Covering an acidic helix and a greasy loop on a RelE/ParE family toxin

The target is a RelE/ParE family toxin of a type II toxin-antitoxin system from Collinsella, the kind of protein that a partner antitoxin normally holds in check. The site combines two chemistries that want different things. One target helix displays acidic residues, E12, D16, D17 and D20, interleaved with nonpolar V15, V19, L22 and L23. Next to it, a loop offers I27 and F28 along with the basic or polar R31 and H32, and then F33, P34 and D35 begin another helix. A binder has to bury the greasy parts while giving the charged parts suitable partners. Structures and binding outcomes here are all calculated by models; none comes from an experiment.

Target sequence: MAYNVKILPTAEQEVDDIVDYLLGHGIFTARHFPDKYRSQLQLLQSGVVDYGLSKLPELAVLGYHACLVNSYVMLYYYDNEDVVIAHVFHQSQDYAALVISRNRFELLDDD

The starting binder is a 94-residue helical minibinder. Its helix 2 lays L30, L33 and L36 against the target's nonpolar surface, with R26 facing E12 and D16, and Q34 near H32 and D35. Its helix 3 carries a basic series, R75, R81, K82 and R85, along the acidic helix. Each trial below changes one binder residue in the current lead, which is replaced only when a substitution is predicted to bind better.

Starting binder sequence: MSPELREVRADLDAVERTLRRPQVTREESLAVLQALRDAVARAEGVLRAVPPGSREAGDARRLLDRIRELADMGRAAVSRRKAARRREERRRRR

A model of the two together, with the target as the first chain:
Amino acid sequence: MAYNVKILPTAEQEVDDIVDYLLGHGIFTARHFPDKYRSQLQLLQSGVVDYGLSKLPELAVLGYHACLVNSYVMLYYYDNEDVVIAHVFHQSQDYAALVISRNRFELLDDD
Amino acid sequence: MSPELREVRADLDAVERTLRRPQVTREESLAVLQALRDAVARAEGVLRAVPPGSREAGDARRLLDRIRELADMGRAAVSRRKAARRREERRRRR
């Protein structure tokens, strides 16, 4: 069973922020984010792994699955044959609050 | 320069060519980050394996300095992409 990986603009922006941070602070310290990010996307694409819904109830009720990329949490959901990457945050962030805030912003942005 | 460090230098030359382009994609920025981190690991590996003060140690440190400069260029490329996206978002919202 295989999926098409789609990466939402929110996740793309969050990845840009991670890349900027790591270029400024992490180039000499920790293991590589890009390798692990790509590997995780490939695993999700393959359909071989099932990480399950987020352990955070407010995200689980919205249908978000969660997996790790090093110290980052990747939030994703399934839409038919697509696996949709919605967010990527550092695990120390209050990422449930950030997701809910950004969902409200997007709904209110018609104004 | 040792064969190991010559390979590192060649990888950094490729990174620099990517970063000198006016537009650098997200995928390219991820590849740059990966390549720079790999280059650090290789150059630091050489430093651990050779005498302090050797020519080889000096070469490795110079490559580490170049990696810092390329990381700065990489940040500038990400900043340009973020700015371009903000301009596109404002145009869409009007």
């Amino acid at each position: 069973m295989a999926y098409n990986v789609k990466i939402l603009p929110t996740a793309e922006q969050e990845v840009d922020d991670i890349v900027d941070y790591l270029l400024g602070h992490g180039i000499f310290t920790a293991r590589h984010f890009p390798d692990k990010y790509r590997s995780q996307l490939q695993l999700l694409q393959s359909g071989v792994v099932d990480y399950g819904l987020s352990k955070l109830p407010e995200l689980a009720v919205l249908g978000y699955h969660a997996c790790l990329v090093n110290s980052y949490v990747m939030l994703y959901y399934y839409d038919n044959e697509d696996v949709v990457i919605a967010h990527v945050f550092h695990q120390s962030q209050d990422y449930a609050a950030l997701v809910i805030s950004r969902n409200r912003f997007e709904l209110l942005d018609d104004d | 320069m040792s064969p190991e460090l010559r390979e590192v230098r060649a990888d950094l030359d490729a990174v620099e060519r990517t970063l000198r382009r006016p537009q650098v994609t997200r995928e390219e920025s991820l590849a740059v980050l990966q390549a720079l981190r790999d280059a650090v690991a290789r150059a630091e590996g050489v430093l651990r394996a050779v005498p302090p003060g050797s020519r080889e140690a000096g070469d490795a440190r110079r490559l580490l300095d170049r990696i810092r400069e390329l990381a700065d260029m990489g940040r500038a490329a990400v900043s340009r992409r973020k700015a371009a996206r903000r301009r596109e978002e404002r145009r869409r919202r009007r």

Trial 1. E44 sits on helix 2 of the binder. What does E44→Q, which removes a negative charge but keeps a similar size, do to binding?

Prediction: the substitution is tolerated, with computed binding about level, and the lead keeps E44. Glutamate only grazes the target's F28, and glutamine does the same. Elsewhere, the binder's R68 loses its packing against F28. The charge probably matters little here because the neighbor is an uncharged aromatic ring.

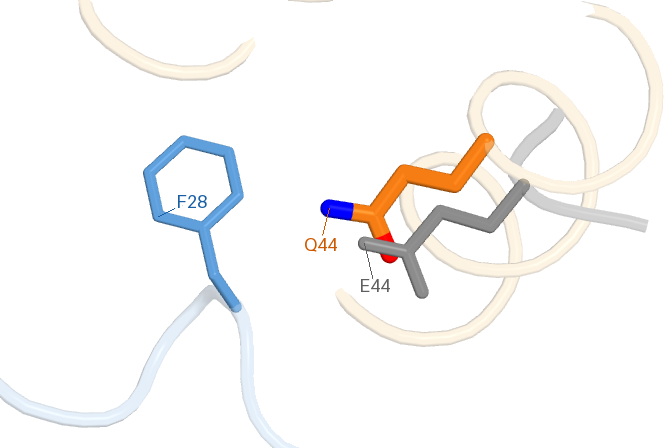
Close-up of E44→Q beside target residue F28, with the old side chain in gray, the new one in orange and the target in blue. The close-ups each come from a single predicted structure, whose polar contacts are dashed; the text goes by what most predictions agree on, which may be fewer bonds.

Trial 2. S29 is also on helix 2, one residue before L30. Does S29→I, a small polar side chain exchanged for a larger nonpolar one, help to cover the target?

Prediction: computed binding is essentially unchanged, so S29 stays. Serine lightly touches V19 of the target; isoleucine lightly touches V19 and D16. Meanwhile the binder's L30 gives up its own packing on V19. A plausible reading is that the added greasy surface gains little because its contacts remain slight and a neighbor loses one.

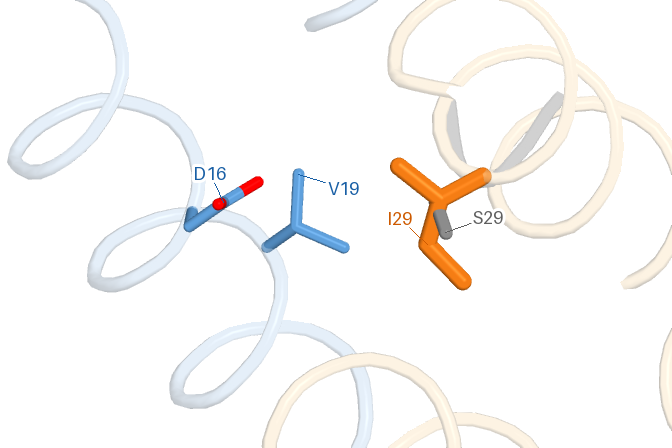
Close-up of S29→I with target residues D16 and V19.

Trial 3. L33 lies on helix 2, facing the target's nonpolar surface. How does the interface respond to L33→F, which puts an aromatic ring in place of a branched aliphatic chain?

Prediction: this is strongly damaging, and L33 is retained. Leucine packs against V19, L22, L23 and P34 of the target. With phenylalanine, the model settles on no arrangement that can be trusted, so there are no new contacts to interpret. The likely problem is size: the ring is bulkier than the leucine it replaces.

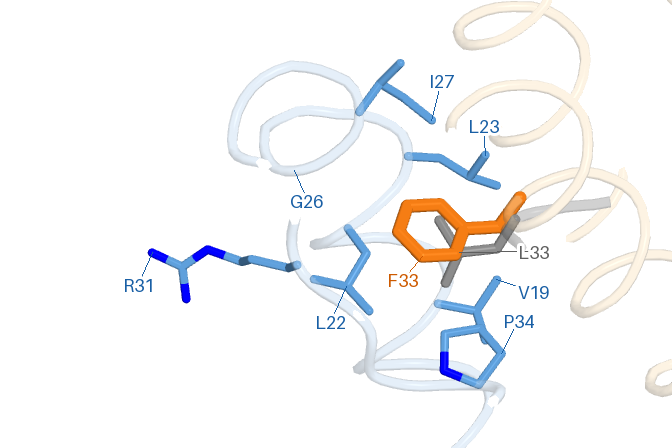
Close-up of L33→F with target residues V19, L22, L23, G26, I27, R31 and P34.

Trial 4. The same position can be tested with a still larger aromatic. What becomes of the lead with L33→W?

Prediction: binding is again predicted to be far worse, and leucine remains. The four nonpolar contacts made by L33 have no reliable replacement, since the model again gives no dependable pose. Tryptophan is nonpolar over most of its surface, so greasiness alone does not seem to satisfy this spot; bulk is the probable obstacle, as it may be for phenylalanine.

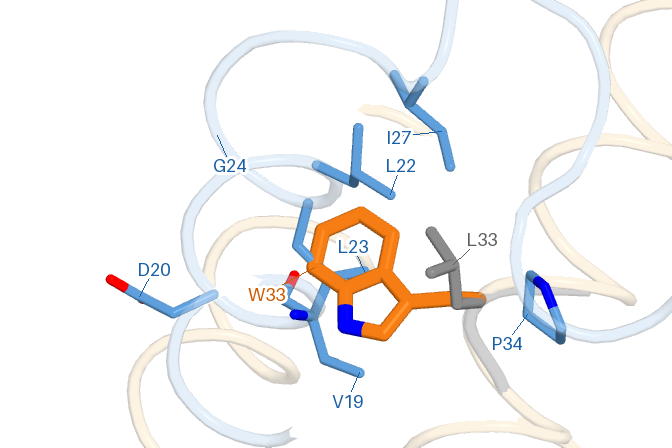
Close-up of L33→W, the variant laid onto the earlier design's pose, with target residues V19, D20, L22, L23, G24, I27 and P34.

Trial 5. R93 is near the binder's C-terminal end, on helix 3. Is anything lost or gained when R93→L swaps a positive charge for a nonpolar side chain?

Prediction: the change is tolerated, with no clear movement either way, and R93 stays. The arginine has no lasting contact with the target in this lead, and the leucine merely brushes D109. With so little contact before or after, a small effect is unsurprising.

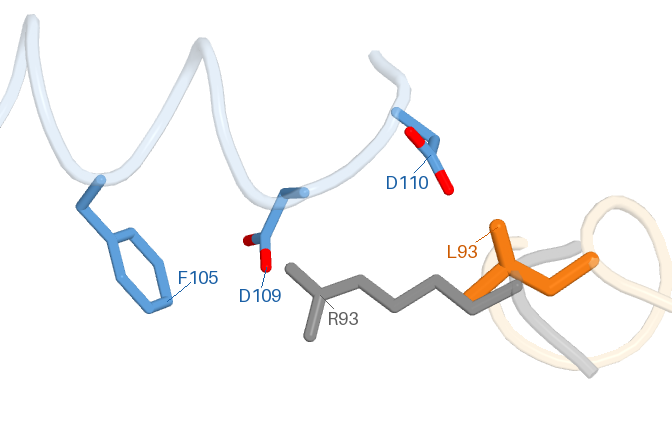
Close-up of R93→L with target residues F105, D109 and D110.

Trial 6. L64 is at the other end of helix 3, in the neighborhood of the target's loop. Leucine and isoleucine have the same atoms, branched differently. Can L64→I matter?

Prediction: it is advantageous, and I64 is carried forward in a new current lead. Leucine only skims the target's F28, whereas isoleucine packs against it. The gain may come from this fuller nonpolar contact with the aromatic ring, obtained without any added bulk.

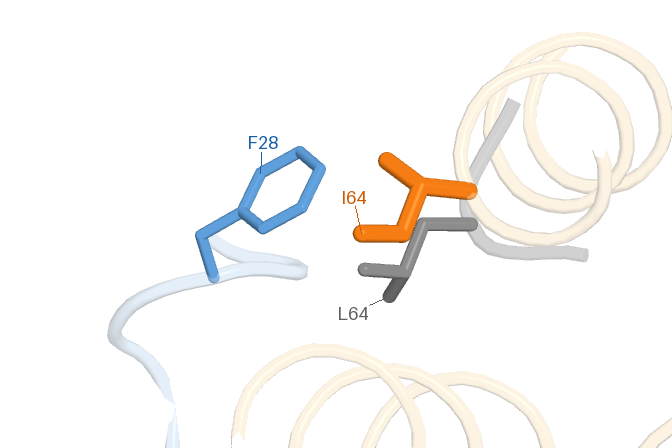
Close-up of L64→I with target residue F28.

Trial 7. R37 is on helix 2, close to the target's loop. What follows from R37→Y, which trades a long charged side chain for an aromatic one with a hydroxyl?

Prediction: the substitution is predicted to bind better, and Y37 joins I64 in the lead. The arginine packs on I27, A30 and R31 and hydrogen-bonds to the backbone of A30, but it also sits close to R31, which carries the same charge. Tyrosine keeps I27 and R31 and adds H32 and P34. Relief from the repulsion between two arginines is a reasonable explanation.

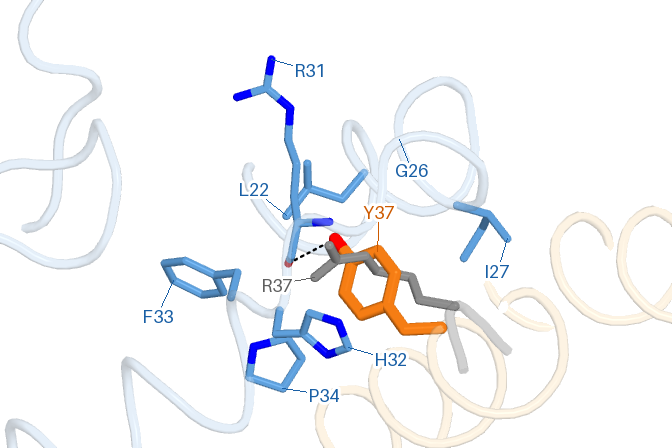
Close-up of R37→Y with target residues L22, G26, I27, R31, H32, F33 and P34.

Trial 8. Y37 now occupies that position. Does its hydroxyl earn its place, or does Y37→F do as well?

Prediction: phenylalanine is tolerated, roughly matching tyrosine, so the lead does not change. Tyrosine packs on the target's I27, R31, H32 and P34. Phenylalanine keeps the first three, loses P34 and picks up F28 and A30. The hydroxyl therefore appears dispensable, which fits the absence of any listed hydrogen bond from it.

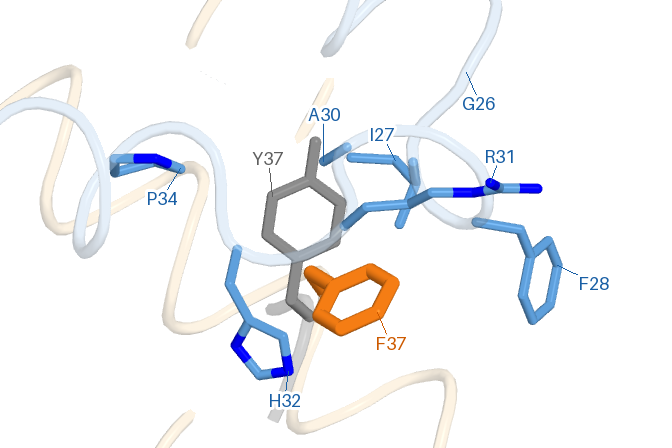
Close-up of Y37→F with target residues G26, I27, F28, A30, R31, H32 and P34.

Trial 9. Histidine is a smaller aromatic that can also hydrogen-bond. How does Y37→H compare?

Prediction: computed binding goes neither clearly up nor down, and Y37 is kept. Histidine gives up the packing on I27, R31 and P34, holds on to H32 and adds A30. It also forms hydrogen bonds to the backbone of I27 and A30. The new polar contacts may roughly offset the lost packing.

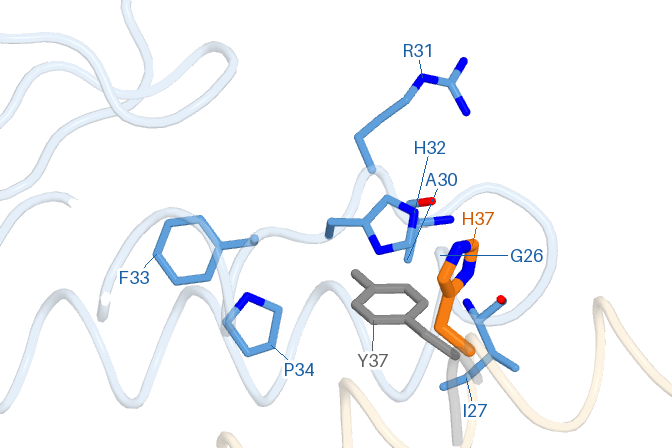
Close-up of Y37→H with target residues G26, I27, A30, R31, H32, F33 and P34.

Trial 10. A71 is on helix 3, a small residue facing the target. Is there room to enlarge it with A71→L?

Prediction: the substitution is severely damaging, and alanine stays. A71 packs on L23 of the target; leucine packs on L23 and I27. Around it, though, Y37 loses H32, I64 loses F28, and R75 loses its hydrogen bond to the backbone of D20. The extra bulk may disturb these neighbors, at a cost beyond what one more nonpolar contact returns.

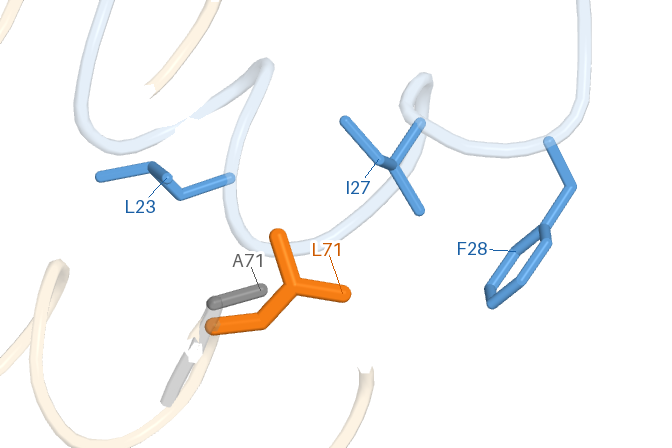
Close-up of A71→L with target residues L23, I27 and F28.

Trial 11. Isoleucine is as large as leucine but branches closer to the backbone. Does A71→I behave the same way?

Prediction: no, it is tolerated, with binding about equal to the lead, which still keeps A71. Like leucine, isoleucine packs on L23 and I27, and again I64 loses F28 and R75 loses its hydrogen bond to the backbone of D20. The listed difference is that Y37 does not lose H32 this time. That seems a thin basis for so large a gap, and the contacts do not fully explain it.

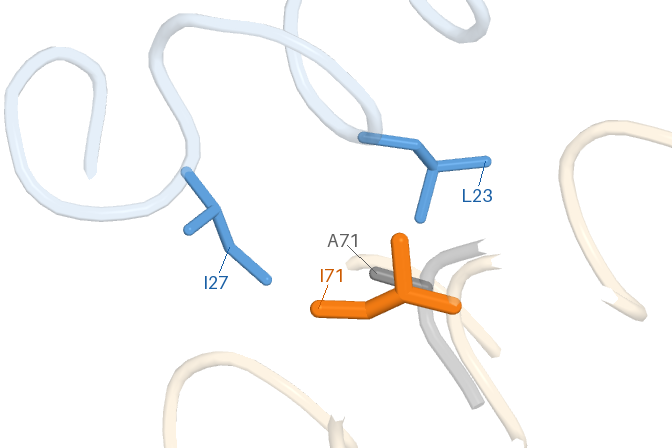
Close-up of A71→I with target residues L23 and I27.

Trial 12. Q34 is on helix 2, between L30 and L36. What is the effect of Q34→L, which keeps a similar length but removes the polar group?

Prediction: computed binding goes down sharply, so Q34 stays. Glutamine hydrogen-bonds to H32 and D35 of the target and to the backbone of D35, while packing on P34 and D35. Leucine preserves that packing but none of the hydrogen bonds, and A71 also loses L23. The probable cause is that a nonpolar side chain cannot satisfy these polar partners.

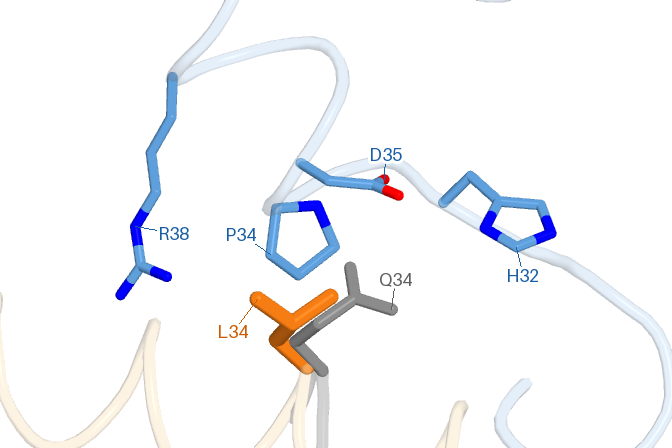
Close-up of Q34→L with target residues H32, P34, D35 and R38.

Trial 13. Position 37 has held arginine and tyrosine in successive leads. What if the ring goes altogether, in Y37→Q?

Prediction: binding is predicted to be better than with tyrosine, and Q37 enters the lead alongside I64. The packing on R31, H32 and P34 disappears, but I27 is kept and glutamine gains a hydrogen bond to the backbone of G26. E44 also comes to pack on F28. An uncharged polar side chain can plausibly serve the exposed loop backbone without bringing a second positive charge near R31.

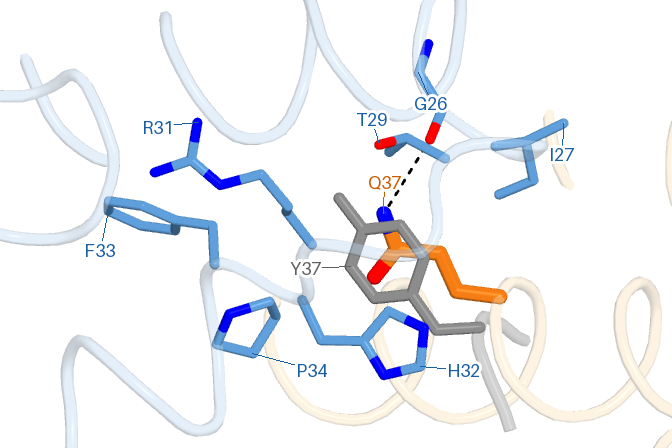
Close-up of Y37→Q with target residues G26, I27, T29, R31, H32, F33 and P34.

Trial 14. R85 lies on helix 3, in the basic series along the acidic helix. How much depends on its charge, if R85→Q removes it?

Prediction: the loss is tolerated, with little net change, and R85 remains. Arginine packs on Q13 of the target and forms a salt bridge with D16; glutamine only lightly touches both. The binder's R81 also pairs with D16 in the lead, which may be why one missing charge costs so little.

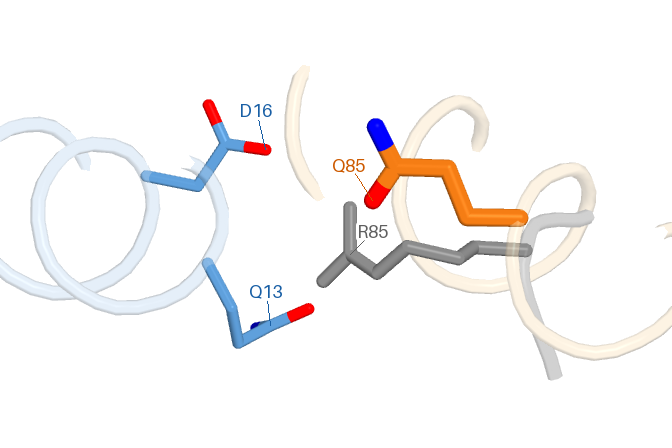
Close-up of R85→Q with target residues Q13 and D16.

Trial 15. K82 belongs to the same basic series. Can K82→M, a long nonpolar side chain, stand in for it?

Prediction: it can, in that binding is modelled as about the same, though the lead keeps K82. Lysine packs on D16 and forms a salt bridge with D17. Methionine keeps D16 and adds Q13, but the salt bridge goes. R85 also shifts, gaining P9 and losing its salt bridge with D16. New packing may be compensating for weaker charge pairing.

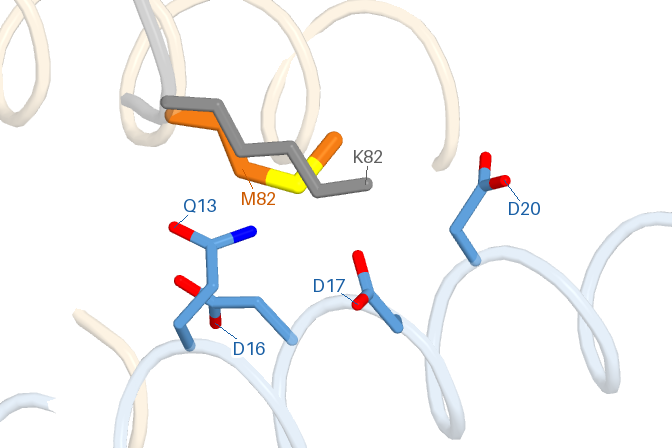
Close-up of K82→M with target residues Q13, D16, D17 and D20.

Trial 16. E44 packs on the target's F28 in the current lead. Would E44→M, a nonpolar side chain, suit that aromatic neighbor better?

Prediction: no difference of note appears, and E44 is retained. The methionine makes no lasting contact with the target, so even the packing on F28 is lost. Since binding hardly shifts, that contact probably contributes little.

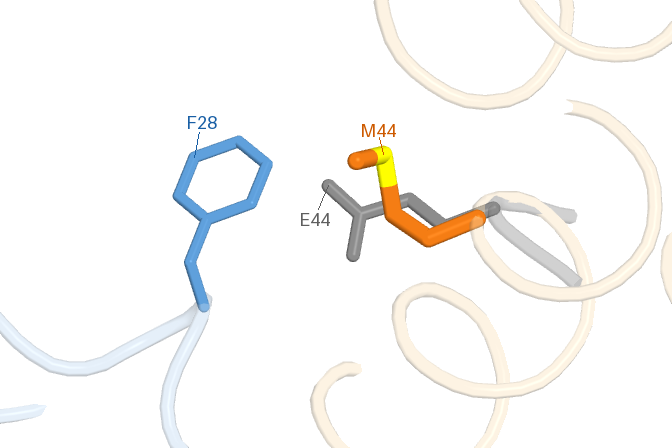
Close-up of E44→M with target residue F28.

Trial 17. R75 is on helix 3, facing the end of the acidic helix. What happens with R75→F, where a charged side chain gives way to a ring?

Prediction: this is heavily damaging, and R75 stays. Arginine forms a salt bridge with D20 of the target, hydrogen-bonds to its backbone, and packs on L23 and G24. Phenylalanine packs only on D20. K82 picks up a salt bridge with D20 and V78 packs there, but R26 loses V15, E44 loses F28 and R85 loses D16. A neutral ring cannot pair with the acid as arginine does, and the rearranged neighbors do not seem to make up for it.

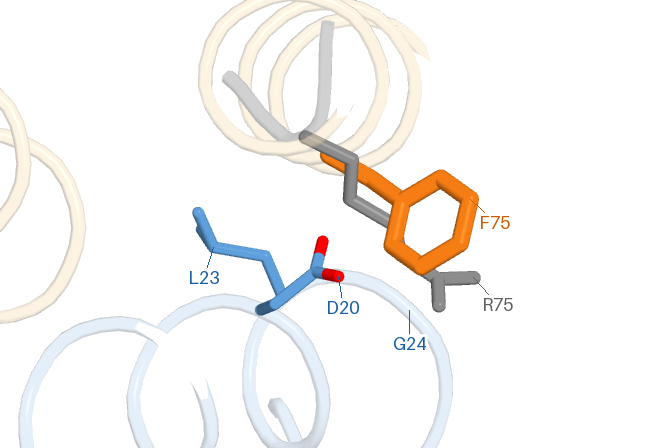
Close-up of R75→F with target residues D20, L23 and G24.

The best design overall is the lead from trial 13, which differs from the starting binder by L64→I/R37→Q. It is predicted to bind far better than the start, and the model is confident in its interface.

Best binder sequence: MSPELREVRADLDAVERTLRRPQVTREESLAVLQALQDAVARAEGVLRAVPPGSREAGDARRLIDRIRELADMGRAAVSRRKAARRREERRRRR

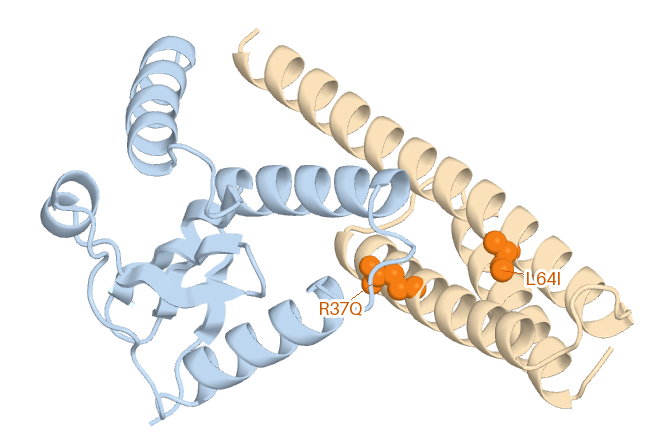
The whole complex, with the target in pale blue, the binder in pale orange and the side chains that differ from the start as orange spheres.

What the predictions favor for this target is a nonpolar core with polar and basic side chains placed around it. On helix 2, L30, L33 and L36 cover the greasy surface. Position 33 favors leucine, and both larger aromatics tried there are strongly disfavored. Position 34 calls for a side chain that can hydrogen-bond to H32 and D35, as glutamine does; leucine is a poor substitute. At 37, every uncharged replacement tried is predicted to do better than the original arginine, and glutamine, reaching the loop backbone, does best.

On helix 3, a compact isoleucine at 64 suits F28. Position 71 is best kept small: leucine is predicted to be costly, and isoleucine, though tolerated, brings no gain. R75 looks like the key basic residue, matched to D20, and an aromatic ring is a poor exchange for it. R81, K82 and R85 supply further positive charge opposite D16 and D17. Losing the charge at 82 or at 85 alone is tolerated, but losing both together is untested. Positions 29, 44 and 93 accept the changes tried, so they offer freedom for other design needs more than a route to tighter predicted binding.